The target was 2-C-methyl-D-erythritol 2,4-cyclodiphosphate synthase, an enzyme of isoprenoid precursor synthesis, from Xanthomonas campestris pv. campestris. The modelled site spanned two helices and the neighbouring loops and strand, mixing small nonpolar patches with many polar and charged side chains. The binder was a nanobody of 123 residues, numbered sequentially rather than by an antibody scheme.

Target sequence: MSFNFRIGQGYDVHAFGPGDHLMLGGVRMAHSHGVLAHSDGDVVLHALCDAMLGGLALGDIGVHFPPSDARWKGADSAQFVQHCDQLLRDRGWRVGNADITVICERPKVGPHALAMRERIAGLLAIELDAVSVKATTSEKLGFTGRSEGIAAQAAVLLGKIAA

Starting nanobody: EVQLLESGGGLVQPGGSLRLSCAASGFDINYYLMSWVRQAPGKGPEWVSGIRVLIGRTYYADSVKGRFTISRDNSKNTLYLQMNSLRAEDTAVYYCARNVGPNYNVDSLMYYRGQGTLVTVSS

Predicted complex (target, then binder):
Amino acid sequence: MSFNFRIGQGYDVHAFGPGDHLMLGGVRMAHSHGVLAHSDGDVVLHALCDAMLGGLALGDIGVHFPPSDARWKGADSAQFVQHCDQLLRDRGWRVGNADITVICERPKVGPHALAMRERIAGLLAIELDAVSVKATTSEKLGFTGRSEGIAAQAAVLLGKIAA
Amino acid sequence: EVQLLESGGGLVQPGGSLRLSCAASGFDINYYLMSWVRQAPGKGPEWVSGIRVLIGRTYYADSVKGRFTISRDNSKNTLYLQMNSLRAEDTAVYYCARNVGPNYNVDSLMYYRGQGTLVTVSS
Repeated sequence: MSFNFRIGQGYDVHAFGPGDHLMLGGVRMAHSHGVLAHSDGDVVLHALCDAMLGGLALGDIGVHFPPSDARWKGADSAQFVQHCDQLLRDRGWRVGNADITVICERPKVGPHALAMRERIAGLLAIELDAVSVKATTSEKLGFTGRSEGIAAQAAVLLGKIAA
Repeated sequence: EVQLLESGGGLVQPGGSLRLSCAASGFDINYYLMSWVRQAPGKGPEWVSGIRVLIGRTYYADSVKGRFTISRDNSKNTLYLQMNSLRAEDTAVYYCARNVGPNYNVDSLMYYRGQGTLVTVSS
């Protein structure tokens, strides 16, 4: 029996820094801080890219979109997702579903989850109910609990496109 | 409310050119795979061209390669189809559409489309 599916997962962290907003899941959220990053710092979309690449053992976002490459300076992280999705489809694979958890004390992600799901579903060209976005605090423990940064986990199921 | 509004169709002679436009509202085309689909009289829909808008990667059906060019203006949230060297078989209602599901599935594209613009190629 051959398997026509694969799993991938990603995890990403950014430290808070100066600024007045975050990009999470392609959605702009007002916040008392920004993040330290070369791109727009979207920890959700970065974790998603790592999950997609990981499913085909293609490395991580840094291998494919190095910070040293001038093409990616200041890039909208949605661009990385579109590149990763196309890379999968060129190899005969697509995302079947994506499951995402954001870990932070603030901002509250729940009110924005539908908008994030809509953005991610569009980027992946999949149905809305194939994208789940959840959030949790770390109960004031560790770097996320001390509001030093924000983390995200992503898991994807990849399916082989029928020939 | 998601809306797609096609324009630029008309009557043109064989060998002529037209440029179709699609104004999108209610969503940002950057974050979607966008397509042109056409339906000739008495025929089923046919996928014509697609673009991943933000990265600019383009795709064409074999029947239009080298003659049609898909493009966009991100600042106007607008998709274009430049049609050159038009032939009688290009006569159809042209729709712009937002992709969902497997690449270039015309059944899904017909759910998320505009009203269409008629292109008639005739002597």

All structures and outcomes described here were computed predictions, and none was confirmed by experiment.

## Design 1

The first design carried Asn30→Lys + Pro102→Phe. In the starting nanobody, Asn30 in CDR1 made a backbone hydrogen bond to target Gln82, and Pro102 in CDR3 only grazed target Arg89.

The pair ranked better and became the working design. Lys30 added a salt bridge to target Asp76, while Phe102 lay against target Arg89 and Ala125, bonding backbone to backbone with the latter. Either mutation could have supplied the gain.

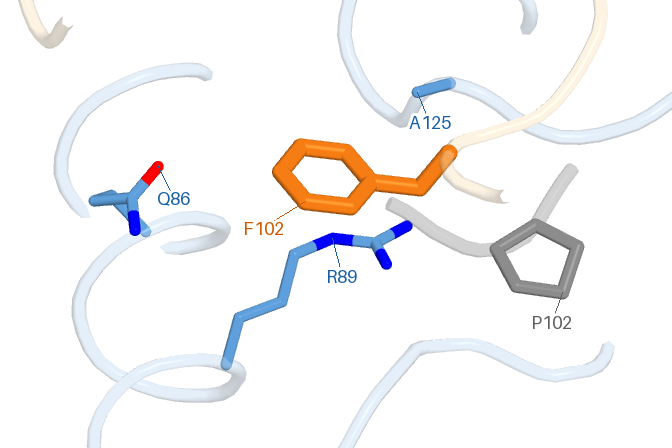
Pro102→Phe is shown near target Gln86, Arg89 and Ala125, with the old side chain gray, the new one orange and target residues blue. These views use one predicted model apiece and draw its polar contacts as dashes; the text follows the consensus of the predictions, so the two can differ.

## Design 2

Arg57→Leu + Phe102→Asp replaced that phenylalanine along with a CDR2 arginine, which had rested on target Gln86 and paired with target Asp90.

Predicted affinity increased, and both mutations were carried forward. Leu57 only brushed target Gln86, but Asp102 formed a salt bridge with target Arg94, touched Ile161 and hydrogen-bonded to the backbone of Ala162. A carboxylate plausibly suited this basic corner, although its effect was not isolated.

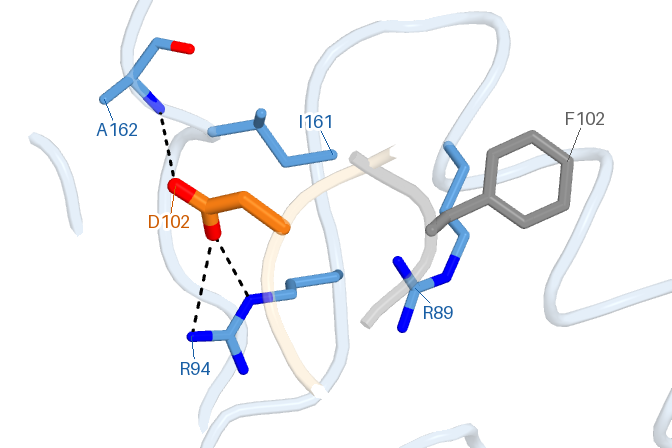
Phe102→Asp is shown with target Arg89, Arg94, Ile161 and Ala162, the old binder laid onto the new pose.

## Design 3

Arg52→Tyr + Asp102→Tyr altered both the partner of target Arg94 and a central CDR2 residue. Arg52 had formed a salt bridge with target Asp85, touched Gln82, and hydrogen-bonded to Gln86 and the Leu123 backbone.

The result scored far below the working design. Tyr52 hydrogen-bonded to target Asp85 and Arg89, and Tyr102 leaned on target Arg94. These neutral contacts apparently could not replace two salt bridges.

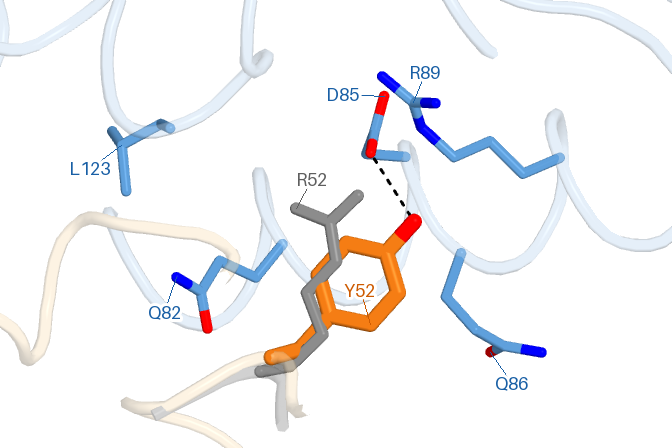
Arg52→Tyr is shown among target Gln82, Asp85, Gln86, Arg89 and Leu123.

## Design 4

Arg52→Leu + Asp102→Phe put nonpolar side chains in place of the same partners of target Asp85 and Arg94.

This design came out far behind in the prediction, and the nanobody could not be placed reliably. Loss of both charge pairs was a likely cause, but no contacts could confirm it.

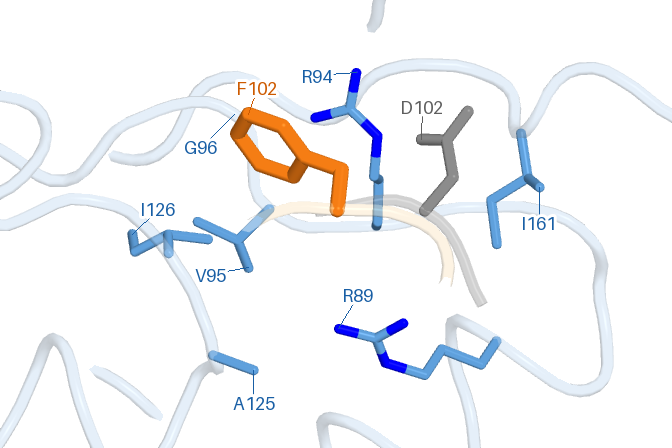
Asp102→Phe is shown with target residues including Arg89, Arg94, Ala125 and Ile161.

## Design 5

Arg52→Lys + Asp102→Phe offered target Asp85 a different cation and exchanged the carboxylate at target Arg94 for a ring.

Predicted affinity decreased sharply. Lys52 preserved the salt bridge to target Asp85 and the hydrogen bond to Gln86, whereas Phe102 met only target Arg89. Suspicion therefore fell mainly on position 102.

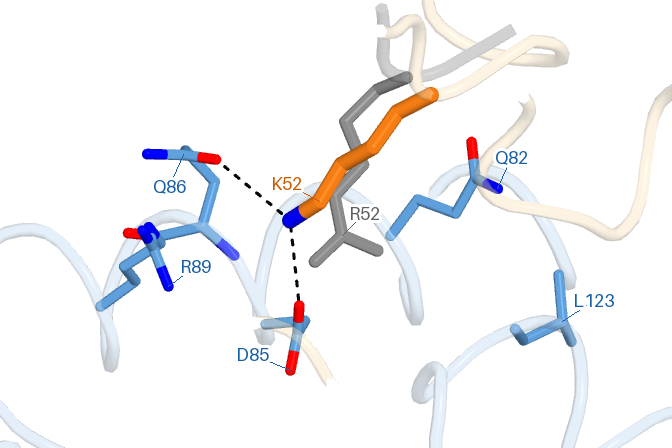
Arg52→Lys is shown beside target Gln82, Asp85, Gln86, Arg89 and Leu123.

## Design 6

Tyr104→Trp + Leu109→Gly changed two CDR3 residues that had no lasting contact with the target.

The design ranked worse. Neither new residue engaged the target, and nanobody Arg52 traded its hydrogen bond to target Gln86 for simple packing. The contacts explained little, though glycine may have loosened the loop.

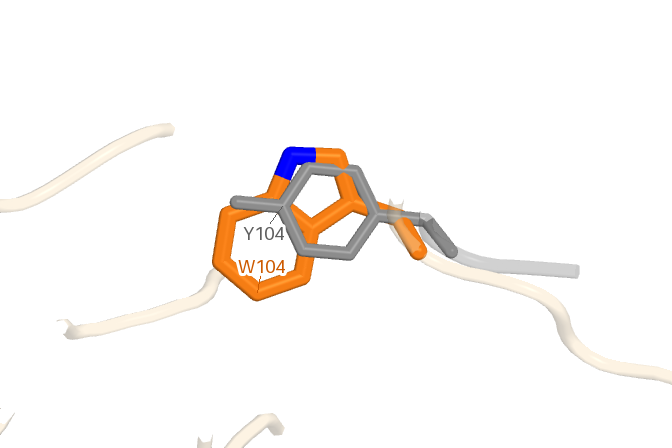
Tyr104→Trp is shown with no target residue near enough to draw.

## Design 7

Tyr31→Met + Arg52→Trp paired a CDR1 mutation with another replacement of the arginine at target Asp85. Tyr31 had lain across target Ala78, Arg119 and Leu123, sharing a backbone hydrogen bond with the last.

It fell far behind the working design, with no dependable binding pose. Removal of the ring at 31, or added bulk and lost charge at 52, could have been responsible.

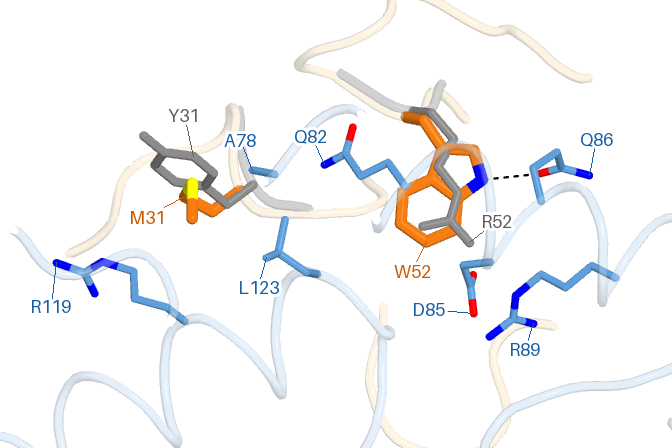
Tyr31→Met + Arg52→Trp is shown with target residues including Ala78, Asp85, Arg119 and Leu123.

## Design 8

In Tyr31→Lys + Asn103→Phe, the same tyrosine was exchanged together with a CDR3 asparagine that touched and hydrogen-bonded to target Arg89.

The design ranked far worse, and its placement was uncertain. Lysine was probably a poor substitute for a flat ring, and the phenylalanine side chain could not hydrogen-bond to arginine.

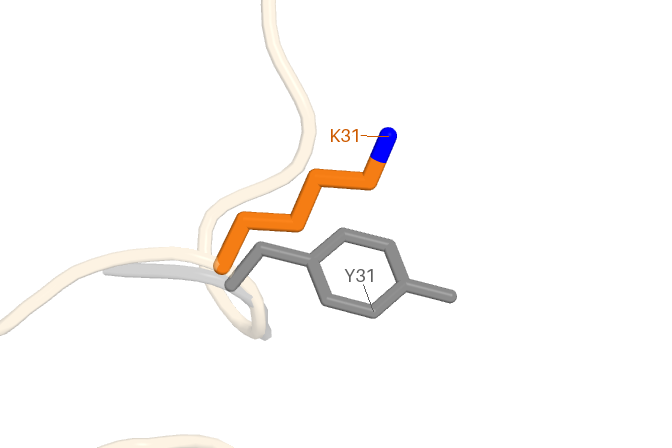
Tyr31→Lys is shown with the old binder laid onto the new pose and no target residue within drawing range.

## Design 9

Tyr31→Gln + Val100→Asn introduced amides at two packing positions, the tyrosine over target Leu123 and a CDR3 valine against target Ile126 and Glu127.

A large decrease in predicted affinity followed, and no trustworthy pose emerged. Both mutations removed nonpolar surface, which may have been needed to seat the loops.

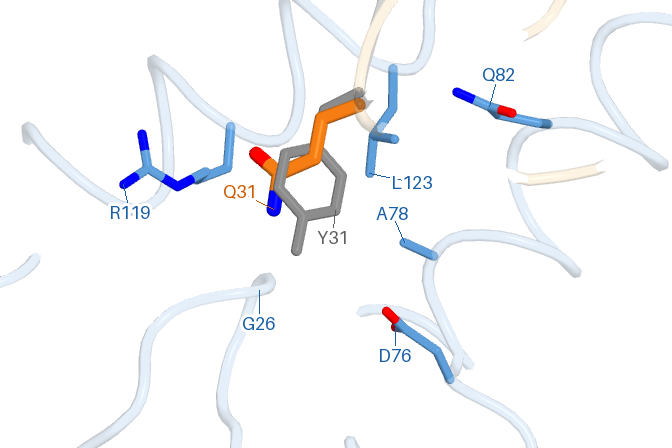
Tyr31→Gln is shown with target residues including Asp76, Ala78, Arg119 and Leu123.

## Design 10

Asp102→Phe + Asn103→Phe replaced the adjacent polar residues that held target Arg94 and Arg89, respectively.

The pair scored far below the working design. Phe102 rested on target Arg89, while Phe103 found no stable partner. The two target arginines appeared to prefer side-chain oxygens to rings.

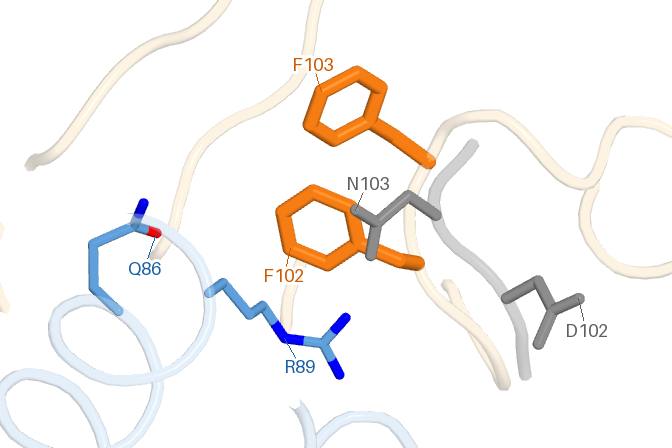
Asp102→Phe + Asn103→Phe is shown near target Gln86 and Arg89, the old binder laid onto the new pose.

## Design 11

Ile29→Ser + Asp102→Phe changed a CDR1 residue with no persistent target contact, along with the aspartate at target Arg94.

This combination came out behind in the prediction. Ser29 stayed out of the interface, and Phe102 again settled on target Arg89. The missing salt bridge was the likeliest cost, although an indirect effect of Ser29 remained possible.

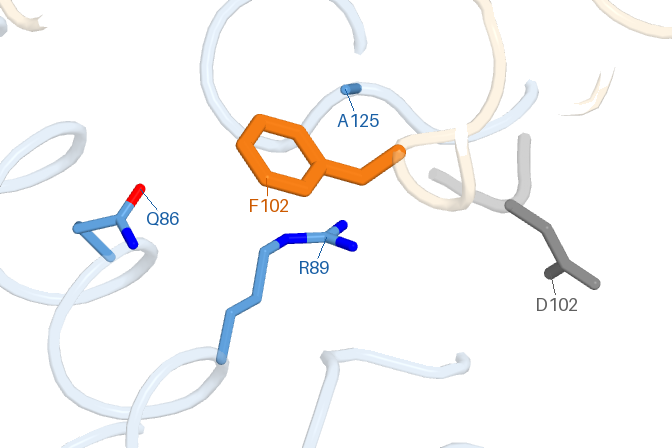
Asp102→Phe is shown near target Gln86, Arg89 and Ala125, the old binder laid onto the new pose.

## Design 12

The next mutations were Ile55→Gln + Gly101→Leu. Ile55 in CDR2 had nestled against target Gln79, Gln82 and His83, and the backbone of Gly101 in CDR3 had hydrogen-bonded to target Arg89 and Ala125.

The design ranked far worse and yielded no credible pose. A side chain at 101 may have obstructed the close backbone approach, or glutamine may have fitted the helix less well.

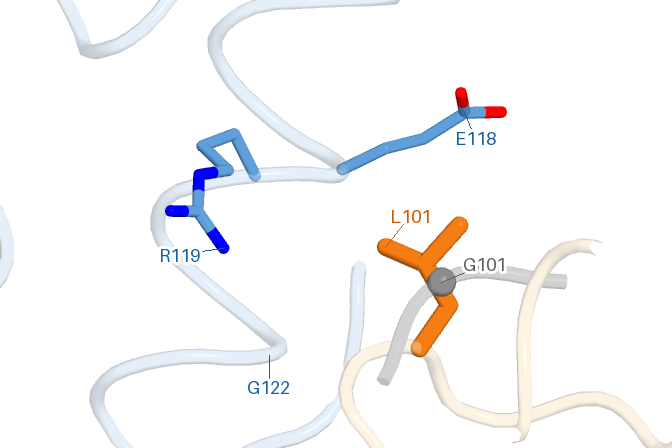
Gly101→Leu is shown near target Glu118, Arg119 and Gly122, the old binder laid onto the new pose.

## Design 13

Tyr32→Leu + Asp102→Asn replaced a CDR1 ring lying on target Gly122 and neutralized the partner of target Arg94.

Predicted affinity was essentially unchanged, and the working design stayed as it was. Leu32 still covered target Gly122, while Asn102 hydrogen-bonded to target Arg94 and touched Ile161. This suggested that a small polar group at 102 could serve even without a charge.

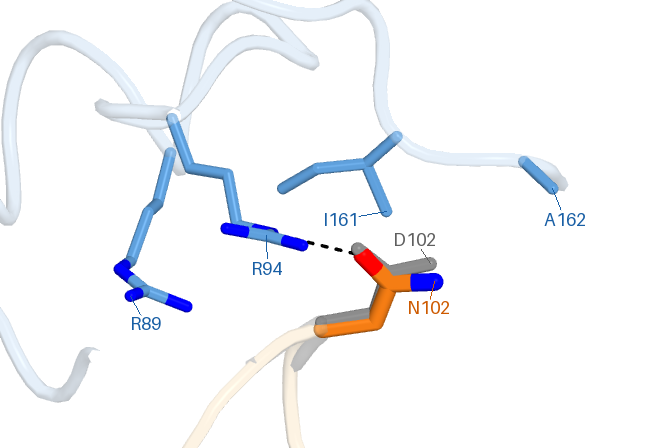
Asp102→Asn is shown with target Arg89, Arg94, Ile161 and Ala162.

## Design 14

Tyr31→Trp + Arg52→Lys enlarged the ring over target Ala78, Arg119 and Leu123 and exchanged the cation at target Asp85.

It came out slightly ahead in the prediction and became the working design. Trp31 made the same contacts as tyrosine. Lys52 kept the salt bridge, lay against target Gln82 and Gln86, and hydrogen-bonded to the Gln82 backbone. A broader ring or a better-fitting cation might have explained the small gain.

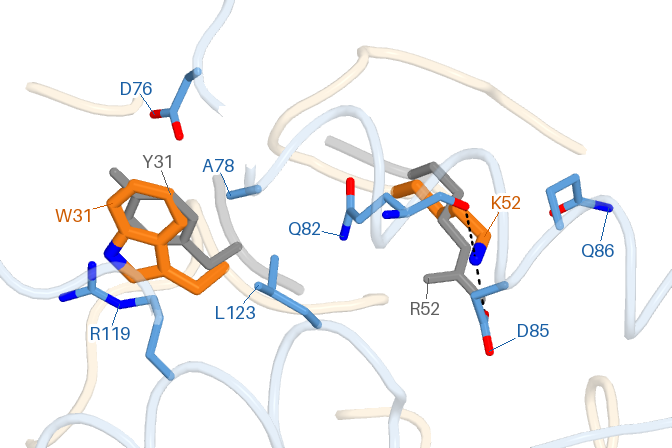
Tyr31→Trp + Arg52→Lys is shown with target residues including Ala78, Gln82, Asp85, Arg119 and Leu123.

## Design 15

Trp31→Tyr + Asp102→Tyr returned the earlier ring to the patch around target Leu123 and replaced the aspartate at target Arg94.

The design scored far below the new working design. Tyr31 kept the packing and added a hydrogen bond to target Asp76. Tyr102 touched target Arg89, Arg94 and Ile161 but made no polar bonds. Because tyrosine at 31 had served well before, position 102 probably caused most of the loss.

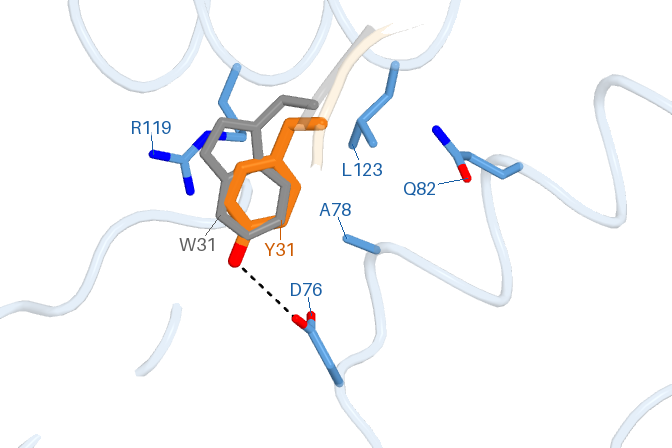
Trp31→Tyr is shown beside target Asp76, Ala78, Gln82, Arg119 and Leu123.

## Design 16

Trp31→Tyr + Leu57→Tyr combined the same reversion with a change to the leucine resting on target Gln86.

It ranked about level with the working design and was not adopted. Each tyrosine reproduced its predecessor's contacts, suggesting that either ring sufficed at 31 and that position 57 tolerated some variation.

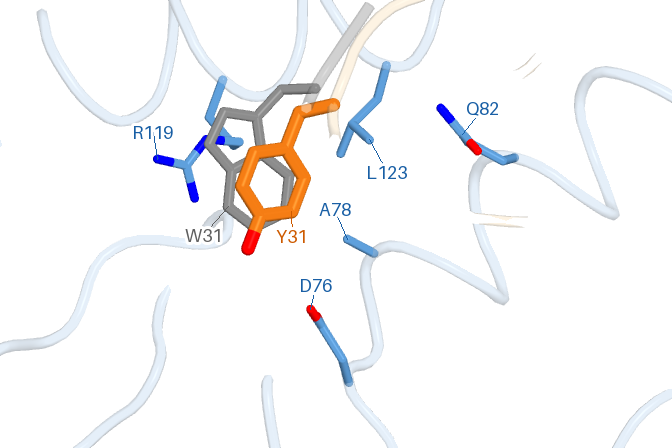
Trp31→Tyr is shown in this design with target Asp76, Ala78, Gln82, Arg119 and Leu123.

## The final design and the target's preferences

Design 14 was the best overall and ranked far better than the start. It differed by Asn30→Lys + Tyr31→Trp + Arg52→Lys + Arg57→Leu + Pro102→Asp, and its interface was predicted with confidence.

Final nanobody: EVQLLESGGGLVQPGGSLRLSCAASGFDIKWYLMSWVRQAPGKGPEWVSGIKVLIGLTYYADSVKGRFTISRDNSKNTLYLQMNSLRAEDTAVYYCARNVGDNYNVDSLMYYRGQGTLVTVSS

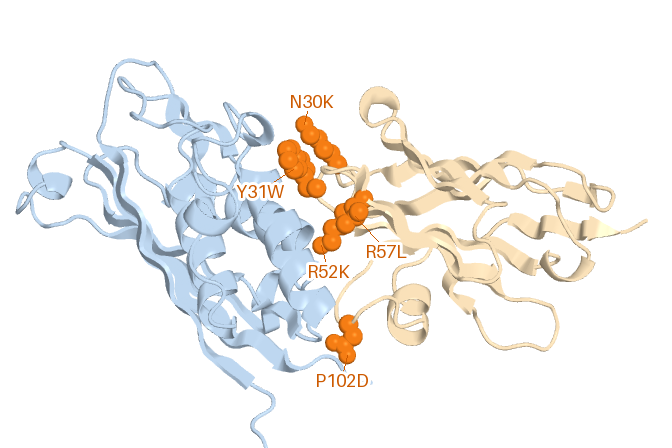
The whole final complex is shown with the target pale blue, the binder pale orange and side chains that differ from the start as orange spheres.

The predictions favored an anchor in each CDR, although mutations always came in pairs and individual roles remained inferences. Nanobody position 31 did best with tryptophan or tyrosine over target Ala78, Arg119 and Leu123. Position 52 suited lysine or arginine paired with target Asp85, despite the like charge of target Arg89 nearby. Position 102 suited aspartate or asparagine facing target Arg94.

Around these anchors, the best-ranked designs retained nonpolar Ile55 and Val100, Gly101 for close backbone bonding, and Asn103 as a partner for target Arg89. Nanobody positions 32 and 57 appeared to accept either leucine or tyrosine.

The predictions disfavored designs with a ring in place of Asp102, a nonaromatic residue at 31 or an uncharged one at 52. They also argued for caution at CDR3 positions 104 and 109, where a paired change ranked worse even though neither residue held the target.